Researcher: An isoleucine on a strand, with acidic residues around it, marks this site on a DUF6292 domain-containing protein from Saccharopolyspora. The binder is a nanobody.

The target sequence is MDPTSRAADGLVNYINSVTDHLGSDVYEVDIDVEDVLATAIILVRPRVPTLVELPLLLTWDEVNGWALRVEIGDGDTTVLGYLGEDILPDAGLVEGFLAAAASGDHPGTVFPPGFRQPERNDDLEVRLAQLV

The starting nanobody is EVQLLESGGGEVQPGGSLRLSCAASGSSGRILRMSWYRQAPGKQREWVSTIDGGDVIDYAESVKGRFTISRDNAKNTLYLQMSSLRAEDTAVYYCARLDLLKRDDLNFRLYWGQGTLVTVKP

The two are predicted to dock like this:
Amino acid sequence: MDPTSRAADGLVNYINSVTDHLGSDVYEVDIDVEDVLATAIILVRPRVPTLVELPLLLTWDEVNGWALRVEIGDGDTTVLGYLGEDILPDAGLVEGFLAAAASGDHPGTVFPPGFRQPERNDDLEVRLAQLV
Amino acid sequence: EVQLLESGGGEVQPGGSLRLSCAASGSSGRILRMSWYRQAPGKQREWVSTIDGGDVIDYAESVKGRFTISRDNAKNTLYLQMSSLRAEDTAVYYCARLDLLKRDDLNFRLYWGQGTLVTVKP
Repeated sequence: MDPTSRAADGLVNYINSVTDHLGSDVYEVDIDVEDVLATAIILVRPRVPTLVELPLLLTWDEVNGWALRVEIGDGDTTVLGYLGEDILPDAGLVEGFLAAAASGDHPGTVFPPGFRQPERNDDLEVRLAQLV
Repeated sequence: EVQLLESGGGEVQPGGSLRLSCAASGSSGRILRMSWYRQAPGKQREWVSTIDGGDVIDYAESVKGRFTISRDNAKNTLYLQMSSLRAEDTAVYYCARLDLLKRDDLNFRLYWGQGTLVTVKP
């Protein structure tokens, strides 16, 4: 994604609107539009209710959209699930996704949605440009 | 790769204080989060405290007001200052560190120390 584009500005606005909605569940937001693929890493307060109370990470990337990741021991992190359905869902859907995981559910899908493919057109940048 | 080494454990009387250190060596990606966990004999490992890359801090309710997490980036060291210690704080204390290794793959790595024993005498 071009970091100077209207779409990049729209992504920053979109991610910030979602994390603002999540409120005090968010420790830190890190949005990167400078690399080949745009990504966001969001450090969140909720933990999976397991024997170890495993921490969660909330991420967004322009290929697979929203994902929750759990930190498991000994150097591994694992995708708990992808939200799926839409690459830019409403903040309430992201909140529900996080809340479900924090309650011990398995929200979303383990299969990467693959919203963007090199040989297929999509409307991501158009949608993002309208959020400036 | 990162290696974490805890120190500062020992025996202490109730109401006493200890300062734990977790020294990091080696190299890895960007540090996202550093944490303390503990495990008492016969119990599950439990989360104690976290400090993230932006210095946002959180504590388990059982230690809030008594424990203070901090870090020294120049020394690559995480600290846990424990005060008003109680028998229930007796445990092996572990540090953990989450790094981002490769941004474009969202590749993360969690490192654990070997632990340091804290014993609060009855």

Modeller: Every structure and binding effect here is inferred by computation, not measured. Numbering runs sequentially along each chain, with no antibody scheme. Each candidate is compared with the parent, the best design so far.

Researcher: Binder Arg103, in CDR3, forms a salt bridge with target Asp30, hydrogen-bonds to Thr39 and the backbones of both, and rests against Asp32 and Ile41. How does Arg103Lys look for binding?

Modeller: Poor; predicted binding deteriorates sharply. No reliable bound structure emerges, so the new contacts are unknown. Lysine keeps the charge but probably cannot reproduce the hydrogen bonds of arginine's broad guanidinium group.

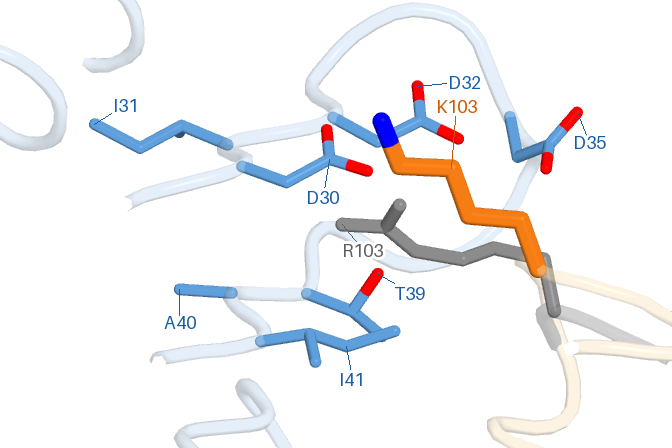
Arg103Lys laid onto the parent's pose near target Asp30, Thr39 and Ile41, with the old side chain gray, the new one orange and target residues blue. In every panel, a dashed line is a polar contact in that particular model; the text counts only contacts that most of the models share.

Researcher: Leu100, also in CDR3, lies against target Ile41. Say whether Leu100Phe raises binding.

Modeller: It doesn't; it lowers predicted binding greatly, and the nanobody cannot be placed with confidence. A rigid ring may be too bulky for the space beside Ile41.

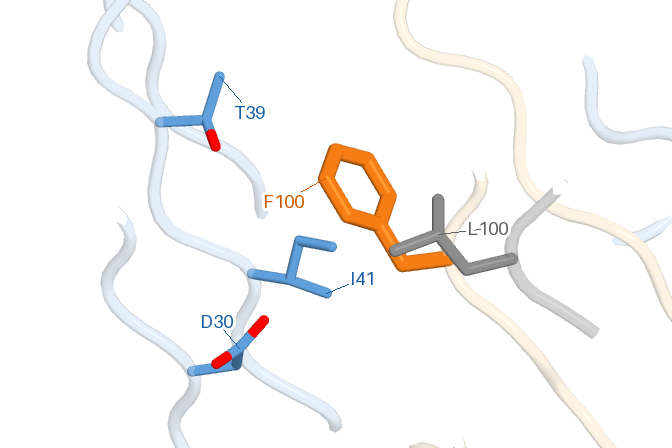
Leu100Phe with target Asp30, Thr39 and Ile41.

Researcher: CDR3 Leu106 touches target Thr39, Ile41, Thr59 and Arg69. Is Leu106His likely to make the binder stickier?

Modeller: No, likely far less sticky, with no dependable docking. A flat, polar imidazole is presumably a poor substitute for leucine against the nonpolar parts of these strand residues.

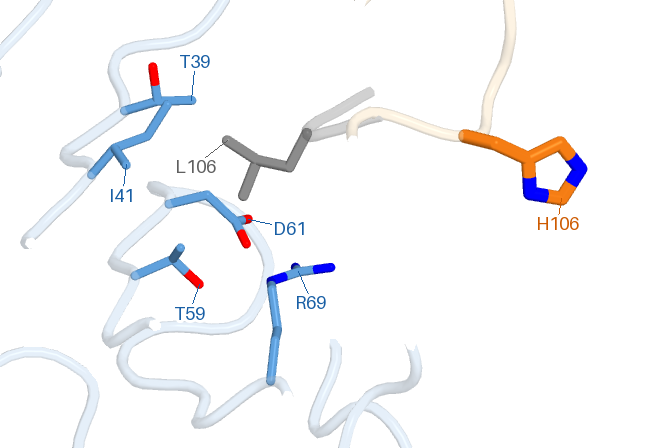
Leu106His laid onto the parent's pose, with target Thr39, Ile41, Thr59 and Arg69.

Researcher: CDR3 Phe108 nestles among target Ile41, Leu57, Thr59, Arg69 and Thr77. Does the Phe108Gln candidate lose affinity?

Modeller: Yes, much of the predicted affinity is lost, and the bound arrangement is uncertain. Glutamine probably cannot cover this largely nonpolar patch as the ring does.

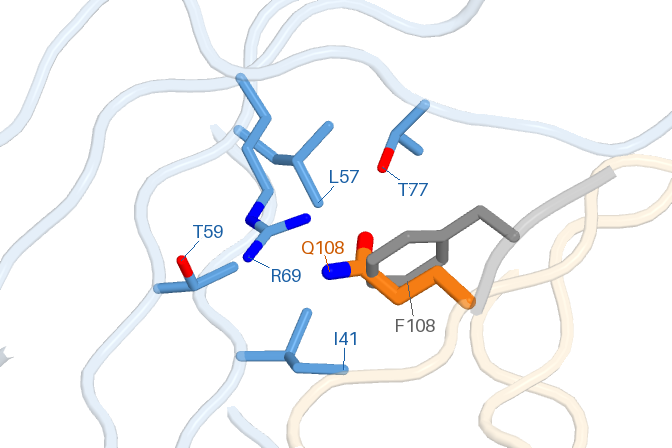
Phe108Gln among target Ile41, Leu57, Thr59, Arg69 and Thr77.

Researcher: In CDR2, Asp52 touches target Leu43 and sits near the similarly charged Glu28. Tell me whether Asp52Asn loses or gains affinity relative to the parent.

Modeller: It gains predicted affinity and becomes the parent. Asn52 keeps the contact with target Leu43 and adds Tyr27. The shape hardly changes, so relief from repulsion by Glu28 is the likely reason.

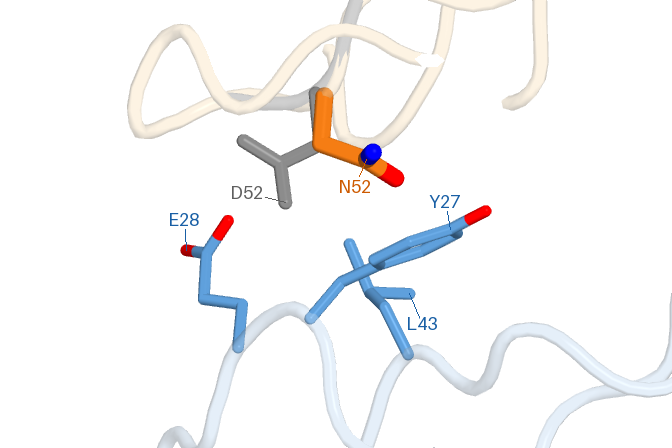
Asp52Asn with target Tyr27, Glu28 and Leu43.

Researcher: CDR2 Asp58 leans on target Tyr27, hydrogen-bonds to it and forms a salt bridge with target Arg45. Does binding survive Asp58Trp intact?

Modeller: No, it is predicted to weaken. Tryptophan touches both residues but makes neither polar bond. Contacts gained elsewhere, including a salt bridge from binder Arg109 to target Asp76, apparently fail to compensate.

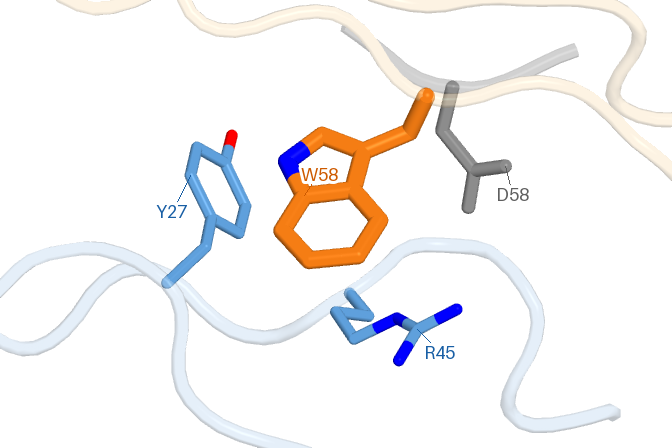
Asp58Trp with target Tyr27 and Arg45.

Researcher: CDR3 Leu110 rests on target Glu71 and shares a backbone hydrogen bond with Gly75. How does Leu110Ser look for binding?

Modeller: Promising: modelled binding improves, and the parent now carries Asp52Asn/Leu110Ser. Serine keeps both contacts and adds a hydrogen bond to the target's Gly73 backbone. A small polar group may suit this acidic loop better than leucine. Contacts also shift farther away, with binder Thr50 meeting target Tyr27, so the benefit need not be wholly local.

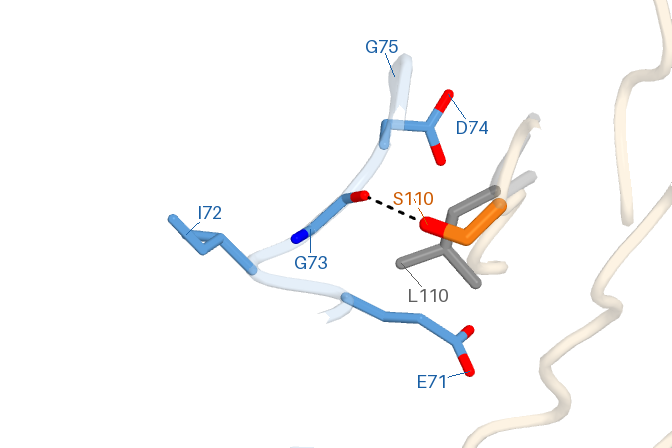
Leu110Ser with target Glu71, Gly73 and Gly75.

Researcher: In this parent, binder Leu106 touches target Thr39, Ile41, Thr59, Asp61 and Arg69, and its backbone hydrogen-bonds to Arg69. Say whether Leu106Pro raises binding.

Modeller: It doesn't; computed binding falls steeply, leaving no trustworthy complex. Proline may distort CDR3, and, like histidine, it gives up the leucine shape that seems to fit here.

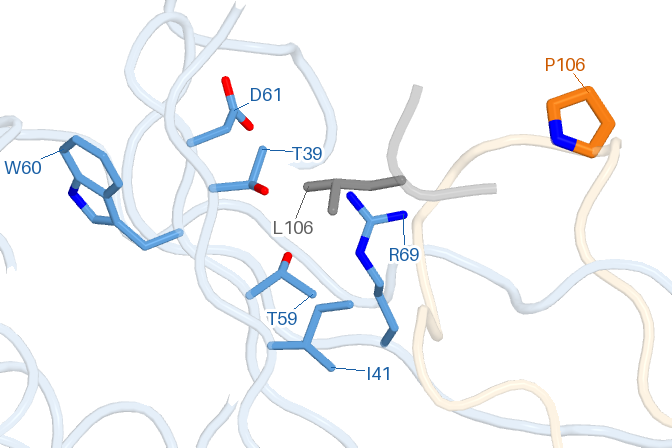
Leu106Pro laid onto the parent's pose, with target Thr39, Ile41, Asp61 and Arg69.

Researcher: CDR3 Arg109 lies against target Gly75 and now forms a salt bridge with Asp76. Is Arg109Ile likely to make the binder stickier?

Modeller: No, likely much less sticky. The placement is too uncertain to read contacts from, but isoleucine cannot pair with Asp76, and its branching near the backbone may also disturb the loop.

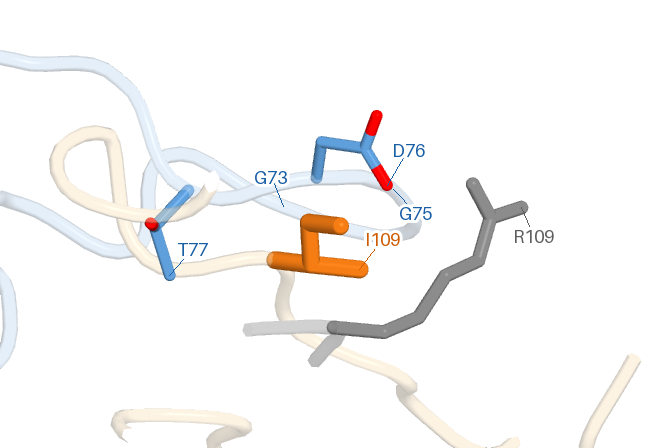
Arg109Ile laid onto the parent's pose, with target Gly75 and Asp76.

Researcher: Binder Phe108 still covers the patch around target Ile41 and Leu57, and shares a backbone hydrogen bond with Thr77. Does Phe108Trp lose affinity?

Modeller: Yes, a large loss is predicted, with no convincing bound orientation. Taken with glutamine, this suggests the patch needs both nonpolar character and a particular size, which tryptophan exceeds.

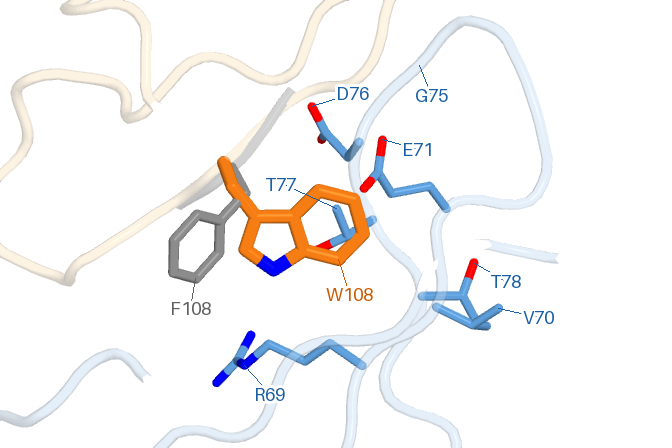
Phe108Trp laid onto the parent's pose, with target Arg69, Glu71 and Thr77.

Researcher: Binder Arg103 retains its bonds to target Asp30 and Thr39 and its contact with Ile41. Tell me whether Arg103Phe loses or gains affinity.

Modeller: It loses a great deal of predicted affinity. The ring touches target Asp30, Asp32, Thr39 and Ile41, but the salt bridge and hydrogen bonds disappear. Binder Leu106 and Phe108 also lose backbone hydrogen bonds to the target. Filling the space apparently cannot replace the polar network.

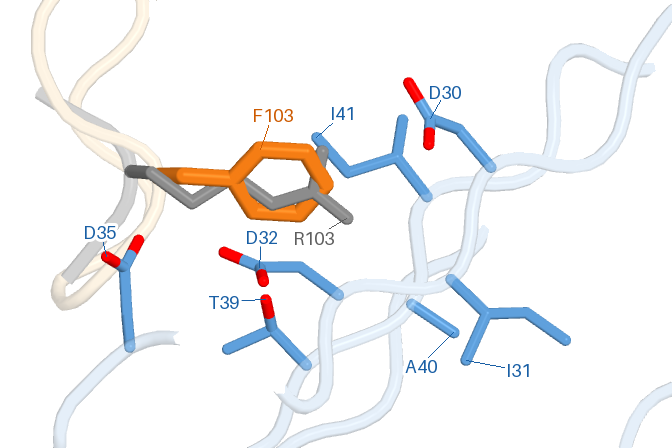
Arg103Phe with target Asp30, Asp32, Thr39 and Ile41.

Researcher: Binder Ser110 touches target Glu71 and hydrogen-bonds to the backbones of Gly73 and Gly75. Does binding survive Ser110His intact?

Modeller: No, it weakens greatly in the prediction. Histidine loses the Gly73 bond, keeps the other contacts, hydrogen-bonds to Glu71 and reaches target Thr77. Meanwhile, binder Asn52 and Val56 lose backbone hydrogen bonds to target Tyr27. The local contacts don't explain the drop; since serine also beats leucine, bulk here may shift the whole nanobody.

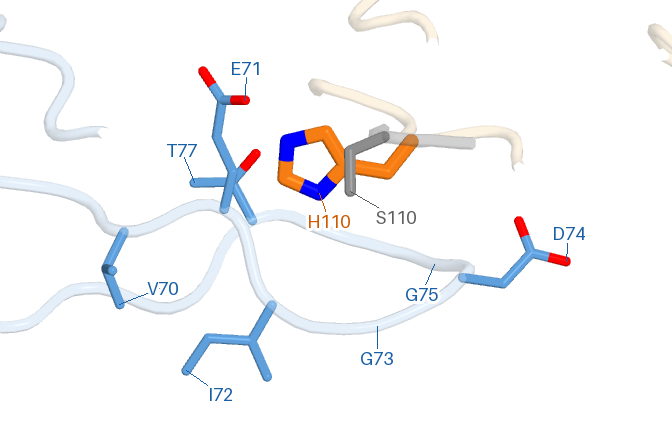
Ser110His with target Glu71, Gly73, Gly75 and Thr77.

Researcher: In CDR1, Arg33 forms a salt bridge with target Glu71. How does Arg33Trp look for binding?

Modeller: Poor; modelled binding deteriorates severely. Tryptophan settles against target Leu43 and Pro55, while binder Trp112 loses touch with target Gly73. The new nonpolar contacts probably cannot make up for depriving Glu71 of its charge partner.

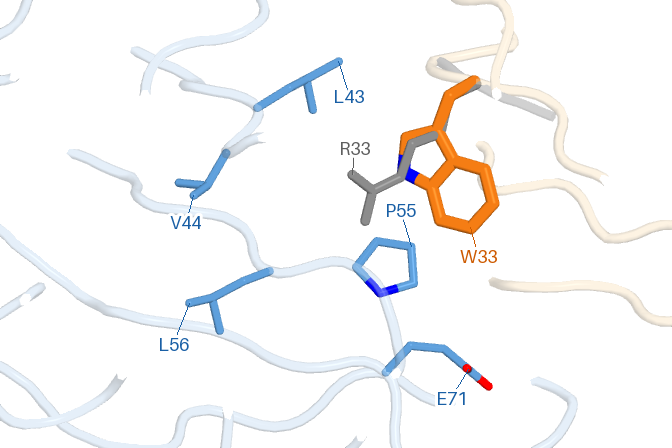
Arg33Trp with target Leu43, Pro55 and Glu71.

Researcher: Arg103Gly removes the CDR3 side chain that reaches target Asp30, Thr39 and Ile41. Say whether it raises binding.

Modeller: It doesn't; predicted binding drops a long way. Glycine makes no lasting contact with the target. Losing arginine's network is the likely cause, perhaps compounded by a floppier loop.

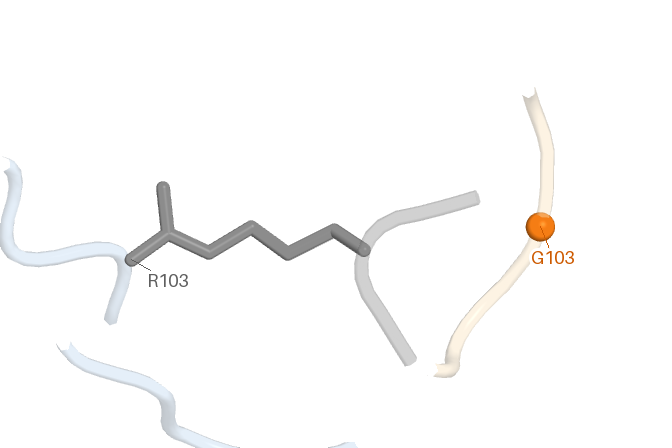
Arg103Gly with the old binder laid onto the new pose and no target residue close enough to be drawn.

Researcher: Take Arg103Lys on the Asp52Asn/Leu110Ser parent, where arginine holds those same target residues. Is it likely to make the binder stickier?

Modeller: No, likely less sticky, though the penalty is smaller than on the starting design. Lysine forms a salt bridge with target Asp32, leaving Asp30 and Thr39 behind. As phenylalanine and glycine also suggest, arginine's particular hydrogen bonds seem to matter, and charge replaces them only partly.

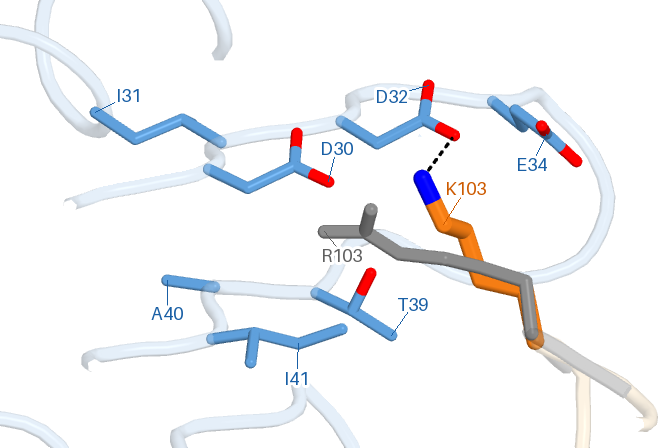
Arg103Lys with target Asp30, Asp32 and Thr39.

Researcher: CDR2 Asn52 now touches target Tyr27, bonds to it through the binder backbone and hydrogen-bonds to Glu28. Does Asn52Thr lose affinity?

Modeller: No, it gains predicted affinity and becomes the parent, with Ser110 retained. Threonine keeps the Glu28 bond and lies against target Tyr27 and Leu43. Binder Leu32 also meets Leu43, and binder Gly54 and Asp58 gain hydrogen bonds to Glu28 and Tyr27 respectively. Some bonds go, including the backbone bonds to Tyr27 and Ser110's to target Gly73. Threonine is neutral like asparagine, and its methyl group probably suits the nonpolar neighbours better.

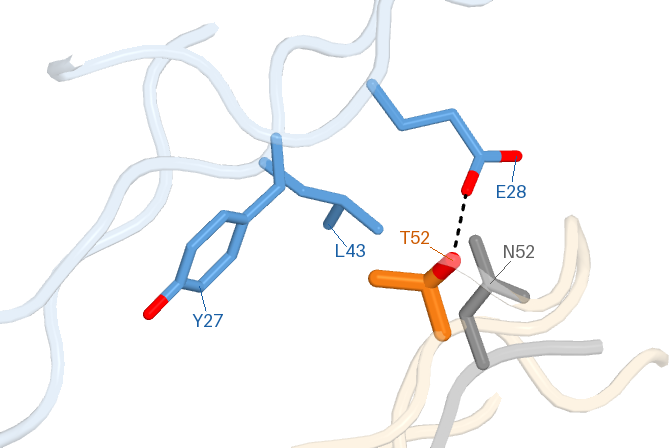
Asn52Thr with target Tyr27, Glu28 and Leu43.

Researcher: CDR3 Asp104 touches target Asp35, bringing like charges together. Tell me whether Asp104Pro loses or gains affinity.

Modeller: Neither; predicted affinity is about the same, and the parent stays. Proline touches target Asp35, Val36 and Leu37, and binder Arg103 gains a salt bridge with target Asp32. These contacts don't explain the flat result, though repulsion may cost little beside a loop that can move.

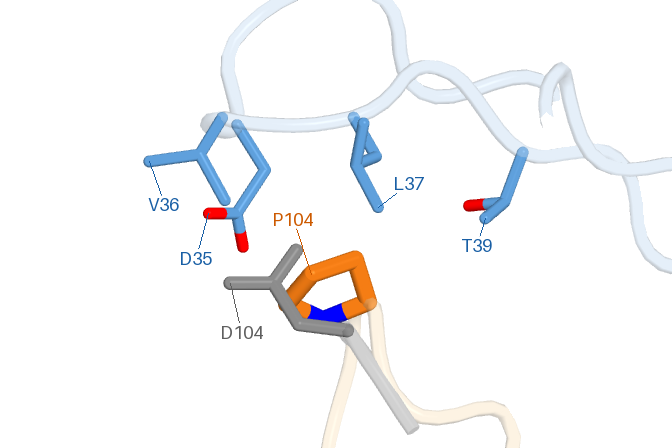
Asp104Pro with target Asp35, Val36 and Leu37.

Researcher: CDR3 Asn107 only grazes target Asp76. Does binding survive Asn107Ser intact?

Modeller: Yes, essentially intact in the prediction, and the edit is not carried forward. Serine has no persistent target contact, so neither side chain seems to contribute much.

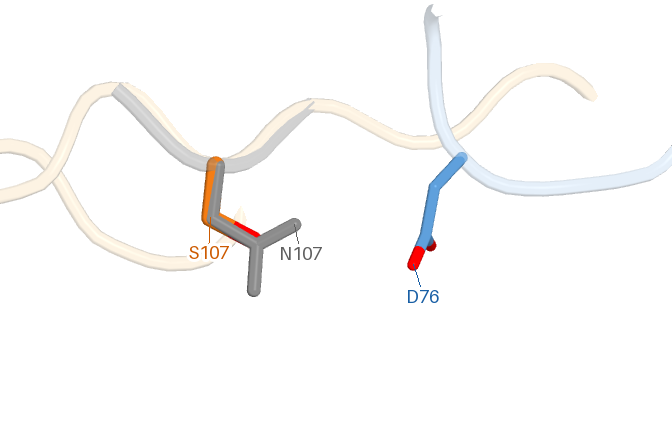
Asn107Ser with target Asp76.

Researcher: Which design ranks highest overall?

Modeller: The one carrying Asp52Thr/Leu110Ser, which is predicted to bind far better than the start, with a confidently modelled interface.

Its sequence is EVQLLESGGGEVQPGGSLRLSCAASGSSGRILRMSWYRQAPGKQREWVSTITGGDVIDYAESVKGRFTISRDNAKNTLYLQMSSLRAEDTAVYYCARLDLLKRDDLNFRSYWGQGTLVTVKP

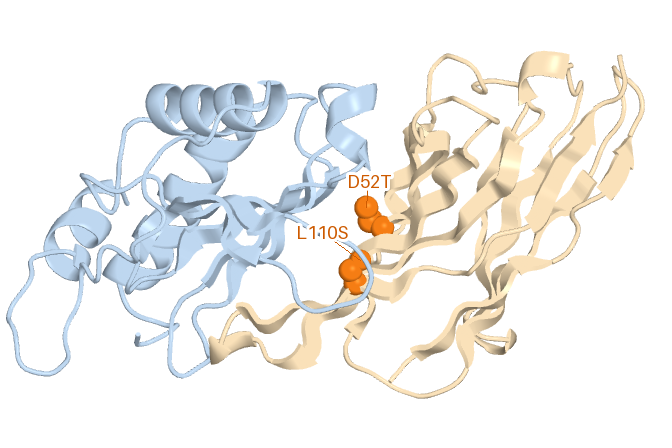
The whole final complex, with the target pale blue, the binder pale orange and the Asp52Thr/Leu110Ser side chains as orange spheres.

Researcher: What does this target want from a binder?

Modeller: The predictions favor closely fitted nonpolar side chains over the strands around target Ile41: binder Leu100, Leu106 and Phe108. Around them, they favor charge partners, with binder Arg103 at target Asp30, Arg33 at Glu71, Arg109 at Asp76 and Asp58 at the target's Arg45. Binder position 52 does best with a neutral hydrogen-bonding residue, especially threonine, and position 110 with a small polar one, serine. Positions 104 and 107 tolerate the edits tried.

The predictions argue against a negative charge at binder position 52, bulk at 110, larger side chains at 100 or 108, polar replacements at 106 or 108, and proline at 106. They also disfavor trading salt bridges for nonpolar contact, and at 103 even lysine falls short of arginine.